A phenylalanine on one of the target's helices is the landmark of this site, its ring meeting several binder side chains at once. The target is a ketosteroid isomerase-like protein from Actinomycetes, and the binder is a 63-residue minibinder. All structures and binding changes here come from computational modelling, and none is measured.

Target sequence: MPSNDVQELLDRAAITDTLYRIARAMDSKDWDLLAAGYTEDAQGDYVNAAASGRTEIVEGTRAFLGSLDATHHAVHNIEVSIDGDVATTHATMTAQHVRGGEQFLLGGTYDDTFRRTEQGWQISNRRIRGLWSTGDPAVLTVPVS

Starting binder: GKKMVKAKDLTPEQFYDLLMYTADENTKDIPDKKLRKKVKKIFRGMFDVQWPVIKEQMEREAQ

That landmark is target Phe64. The binder's second helix runs past it and across neighbouring strands, while its first helix and N-terminal loop follow the target's C-terminal stretch. Each design makes one or two swaps in the parent sequence, meaning the best binder so far.

## Design 1: Gly1Glu

Binder Gly1 begins the N-terminal loop and has no stable contact with the target. Gly1Glu against the parent sequence is a predicted tie. The glutamate only grazes target Val144 and Ser145, probably too loosely to matter, and is not kept.

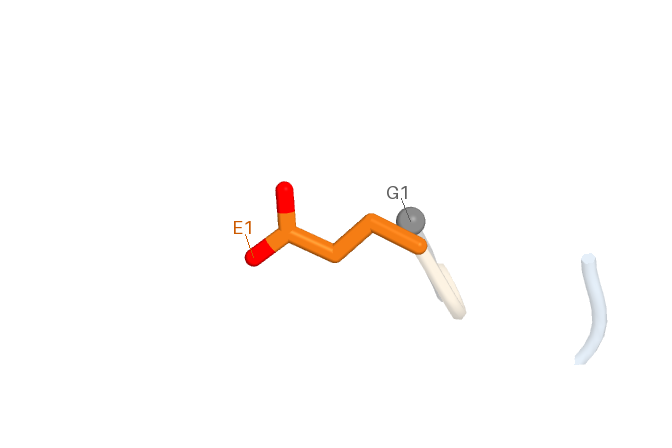
Gly1Glu, with no target residue near enough to draw; close-ups show the old side chain in gray, the new in orange and target residues in blue. In every panel, a dashed line is a polar contact in that particular model; the discussion ignores those that don't recur across predictions.

## Design 2: Lys38Tyr

Binder Lys38, in the second helix, lies against target Glu56 and forms a salt bridge with it. With Lys38Tyr, predicted binding is greatly diminished. Tyrosine still reaches Glu56 but has no positive charge to offer, which likely explains the drop. Other contacts shift too, including new ones from binder Phe47 to target Phe64 and Leu140. Lysine stays.

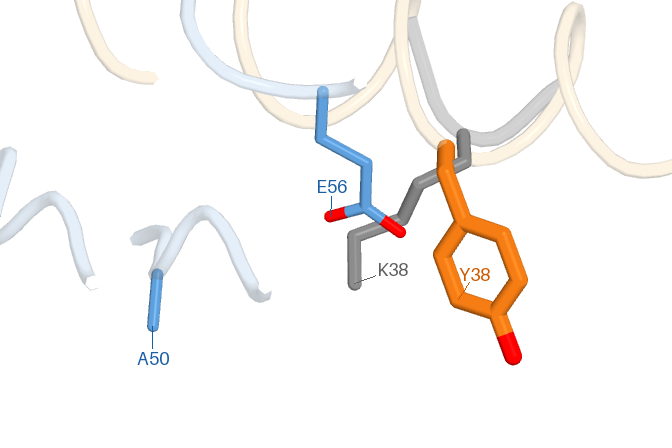
Lys38Tyr beside target Ala50 and Glu56.

## Design 3: Phe43Met

Binder Phe43, also in the second helix, rests on target Ala63 and Phe64. For this binder, Phe43Met is predicted to help binding. Methionine keeps both partners, and binder Phe47 now settles against target Phe64 and Leu140, although binder Asn26 and Met58 lose contacts. A slimmer, flexible side chain may fit this hydrophobic patch more comfortably. This design becomes the parent sequence.

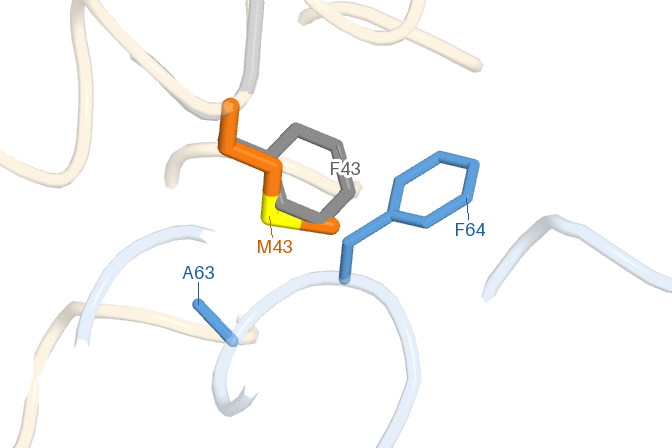
Phe43Met with target Ala63 and Phe64.

## Design 4: Gln57Ile

Late in the second helix, binder Gln57 touches target Thr134 and hydrogen-bonds to Ser133 and the backbone of Gly135. Comparing Gln57Ile with the parent sequence, the predicted advantage goes to the parent by a wide margin. Isoleucine merely leans on Ser133. Its hydrocarbon side chain cannot replace the amide's hydrogen bonds, the probable cost here, and it is dropped.

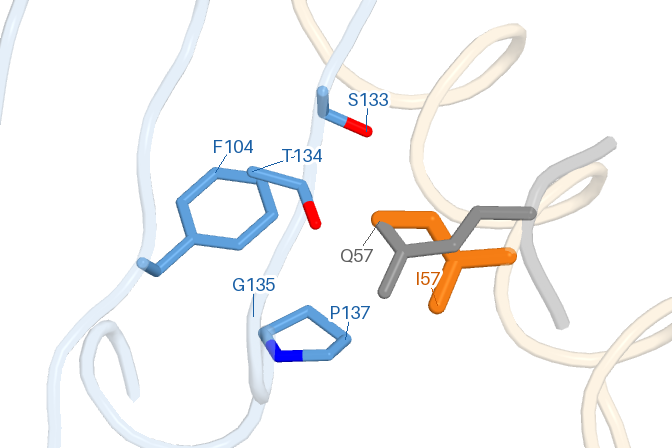
Gln57Ile near target Ser133, Thr134 and Gly135.

## Design 5: Gly1Glu

The N-terminal swap returns in the Met43 background, where binder Gly1 brushes target Val144 and Ser145. With Gly1Glu, predicted binding is preserved. Glutamate makes the same faint contacts, suggesting that the tip of the chain contributes little. The parent sequence is unchanged.

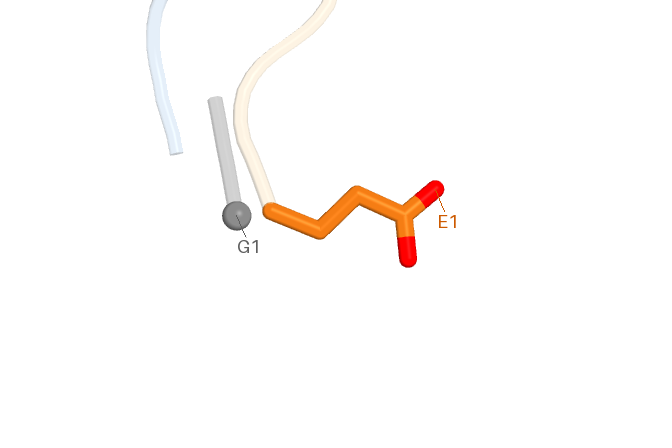
Gly1Glu, with no target residue within drawing range.

## Design 6: Phe47Val

Binder Phe47 extends from the second helix to target Phe64 and Leu140. Phe47Val is predicted to hinder binding. Valine holds no lasting contact with the target, so although it is hydrophobic, it seems too short to span the gap. Phenylalanine remains.

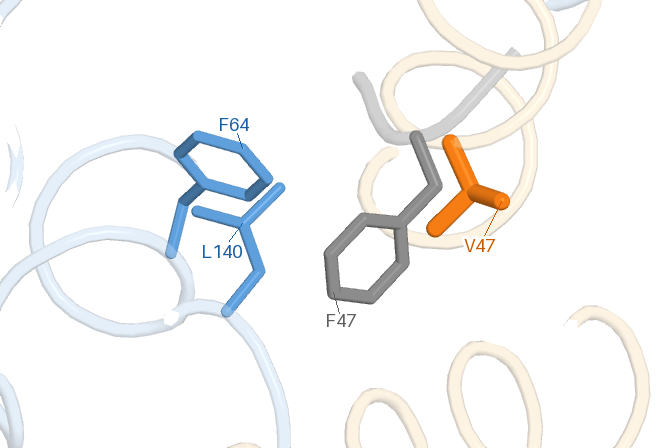
Phe47Val facing target Phe64 and Leu140.

## Design 7: Asp48Phe

Next along the helix, binder Asp48 touches and hydrogen-bonds to Asn48 in a target loop. Between Asp48Phe and the parent sequence, the model favors the parent. The ring lies against target Val47 and Asn48, but the hydrogen bond is gone. The added surface apparently does not make up for that polar pairing, and the swap is set aside.

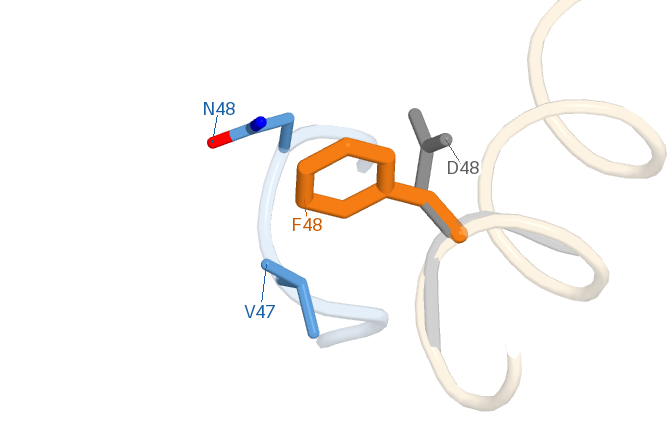
Asp48Phe at target Val47 and Asn48.

## Design 8: Phe47Tyr

This swap adds a hydroxyl to binder Phe47, the ring touching target Phe64 and Leu140. In the Phe47Tyr mutant, predicted binding is diminished. Tyrosine keeps both contacts and even hydrogen-bonds to the Leu140 backbone, so the contacts do not explain the result. Stripping water from the hydroxyl may cost more than the bond returns. Phe47 stays.

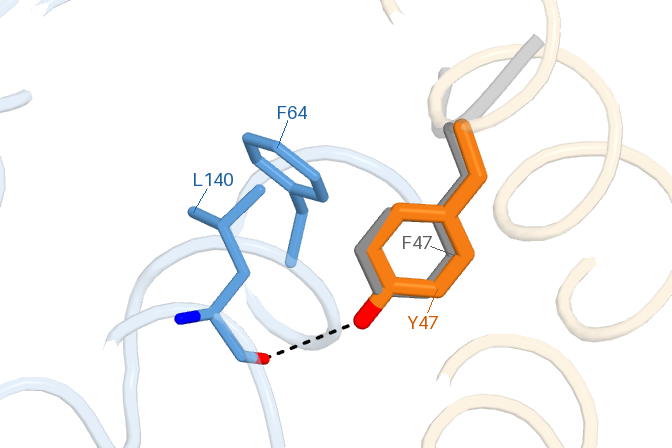
Phe47Tyr with target Phe64 and Leu140.

## Design 9: Lys38Tyr and Ile54Thr

In the second helix, binder Lys38 pairs with target Glu56, and Ile54 sits against target Phe104 and Pro137. Together, Lys38Tyr and Ile54Thr are predicted to hinder binding. The salt bridge disappears, the smaller threonine retains only Pro137, and binder Val53 loses its backbone hydrogen bond to target Ser133. Lys38Tyr was already costly in the starting binder, so threonine's own effect is unclear. Neither is kept.

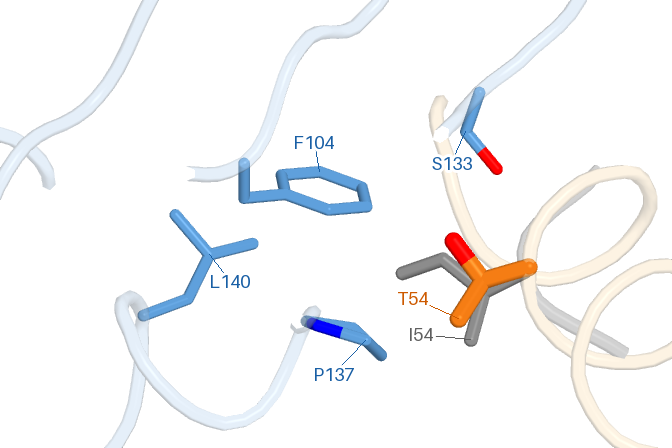
Ile54Thr near target Phe104, Ser133 and Pro137.

## Design 10: Thr27Asn and Gln57Lys

Binder Thr27, in the first helix, just skims target Ala63, while Gln57 engages target Ser133 through Gly135. Against Thr27Asn with Gln57Lys, the parent sequence has a large predicted advantage and is retained. Asn27 is as peripheral as threonine was, but Lys57 finds no stable partner. Given design 4, losing glutamine's hydrogen bonds is the likelier cause, though this pair cannot prove it.

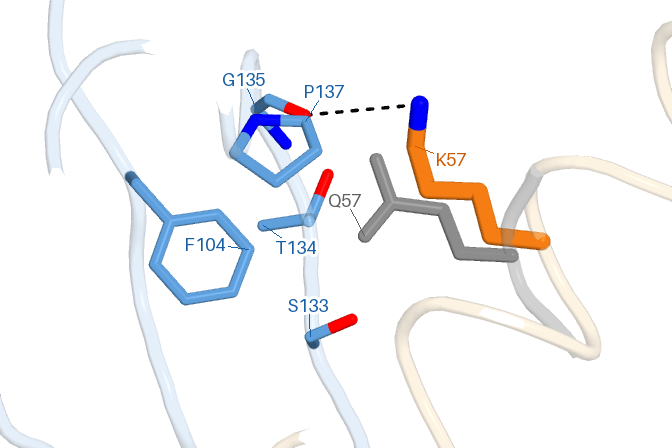
Gln57Lys near target Ser133, Thr134 and Gly135.

## Design 11: Met4Leu

Binder Met4, in the N-terminal loop, contacts target Arg99 and Ala138. Met4Leu leaves predicted binding about where it was. Leucine keeps both neighbours and adds target Pro143, so either hydrophobic side chain seems adequate. Methionine is carried forward.

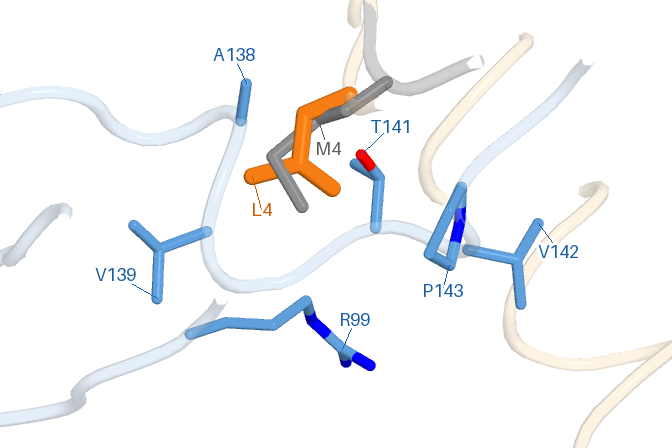
Met4Leu among target Arg99, Ala138 and Pro143.

## Design 12: Asn26Asp and Met46Glu

Binder Asn26, in the first helix, hydrogen-bonds to the backbone of target Ala63, and Met46, in the second, nestles among target Tyr46, Gly60 and Phe64. Asn26Asp with Met46Glu is expected to hinder binding. Asp26 loses the hydrogen bond and only grazes the target, while Glu46 loses Gly60 and puts a charge beside two aromatic rings. Either could be responsible, and both are discarded.

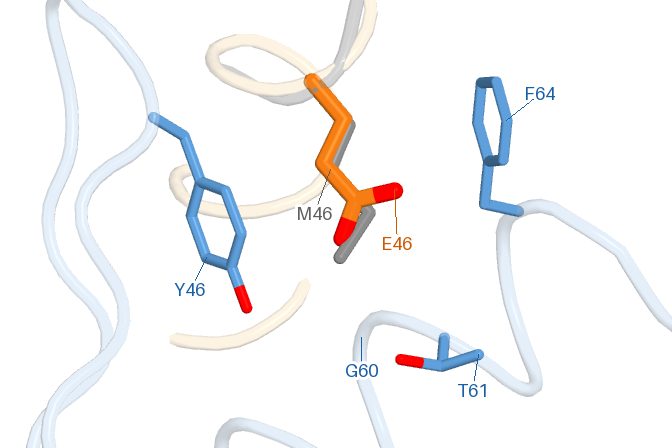
Met46Glu with target Tyr46, Gly60 and Phe64.

## Design 13: Met46Asn and Asp48Ser

These swaps replace binder Met46, which touches target Tyr46, Gly60 and Phe64, and binder Asp48, which hydrogen-bonds to target Asn48. Set against Met46Asn with Asp48Ser, the parent sequence comes out ahead in the prediction and stays. The binder's new Asn46 reaches only Phe64, and Ser48 loses the hydrogen bond. Both side chains may be too short, but their effects cannot be separated.

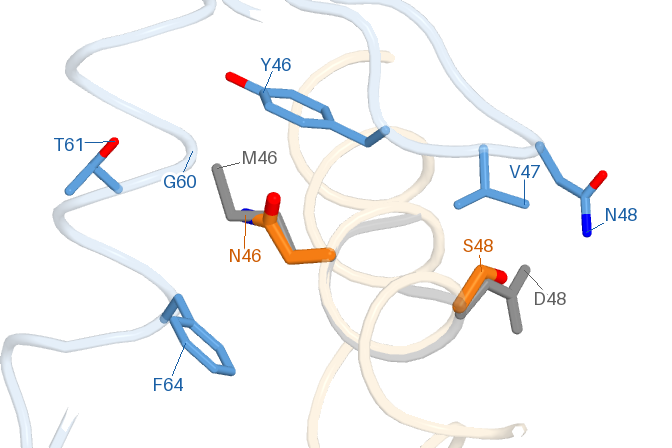
Met46Asn and Asp48Ser near target Tyr46, Asn48 and Phe64.

## Design 14: Lys38Trp and Val39Leu

Binder Lys38 forms its salt bridge with target Glu56, and neighbouring Val39 touches target Glu59. With Lys38Trp and Val39Leu, predicted binding is sharply diminished. Both new residues keep their neighbours, but the salt bridge is lost. That echoes the tyrosine designs and points to the missing charge, although leucine may contribute. Neither swap goes forward.

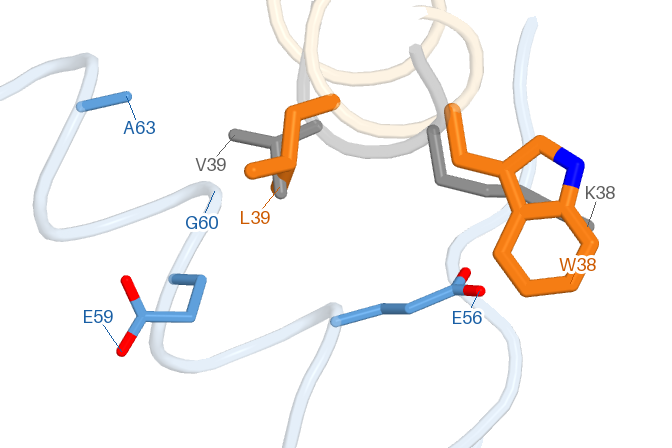
Val39Leu and Lys38Trp beside target Glu56 and Glu59.

## Design 15: Leu18Gln and Glu25Arg

In the first helix, binder Leu18 rests against target Thr141, and Glu25 against target Val142. For this binder, Leu18Gln with Glu25Arg is predicted to be binding-neutral. Both contacts persist, Gln18 adds a hydrogen bond to Thr141, and binder Asp29 gains a salt bridge with target Arg62. Meanwhile, binder Lys2 and Lys3 let go of target Val144. Gains and losses may cancel, and the parent sequence stands.

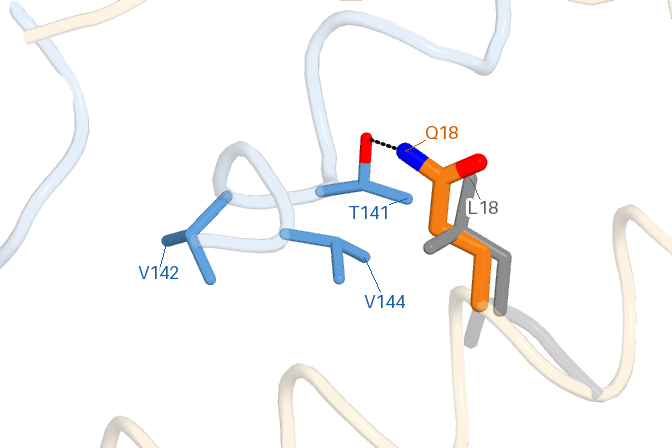
Leu18Gln near target Thr141, Val142 and Val144.

## Design 16: Phe15Met and Gln50Tyr

Binder Phe15, in the first helix, touches target Pro137, Ala138 and Thr141, while Gln50, in the second, touches target Leu106. Comparing Phe15Met plus Gln50Tyr with the parent sequence, the predicted advantage goes to the variant. Met15 keeps Pro137 and Ala138. Tyr50 reaches target Phe64, His97, Phe104, Leu106 and Leu140, and hydrogen-bonds to His97. A ring filling this largely hydrophobic pocket, with a partner for its hydroxyl, is a plausible explanation, but neither swap is tested alone. Both are kept.

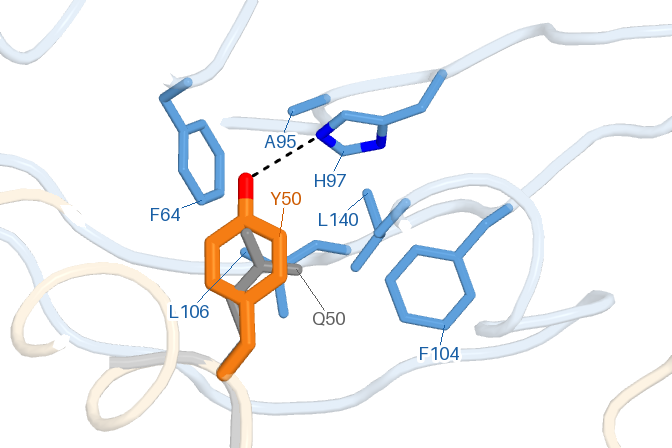
Gln50Tyr among target Phe64, His97, Phe104, Leu106 and Leu140.

## What the predictions favor

The best design overall is design 16, carrying Phe15Met, Phe43Met and Gln50Tyr. It is predicted to bind far better than the starting binder, with a confidently modelled interface.

Final binder: GKKMVKAKDLTPEQMYDLLMYTADENTKDIPDKKLRKKVKKIMRGMFDVYWPVIKEQMEREAQ

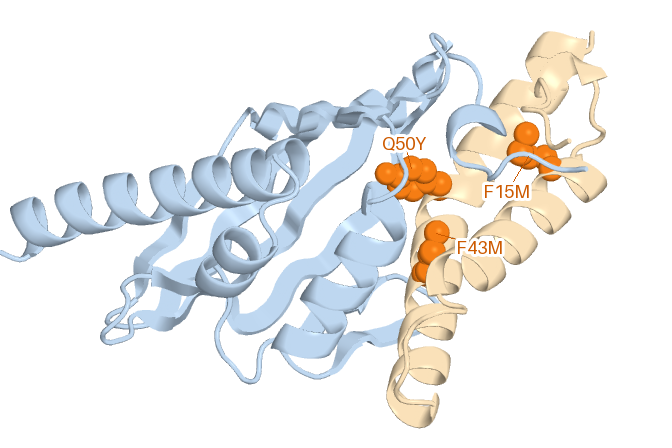
The final complex, with the target pale blue, the binder pale orange and side chains that differ from the start as orange spheres.

The predictions favor a hydrophobic core on the binder's second helix, gathered around target Phe64: flexible methionine at 43, phenylalanine at 47 and, on evidence from paired swaps only, methionine at 46 and tyrosine at 50. Polar anchors flank this core, with binder Lys38 pairing with target Glu56, Asp48 with target Asn48, and Gln57 with target Ser133 through Gly135. Binder positions 1 and 4, and 18 and 25 together, appear more tolerant.

The swaps to avoid are those that trade an anchor's charge or hydrogen bonds for bulk, or that shrink Phe47 or add a hydroxyl to it. Polar residues at 46 are also suspect. In these models, extra contact alone is not enough, and each side chain needs chemistry that suits the patch of target it faces.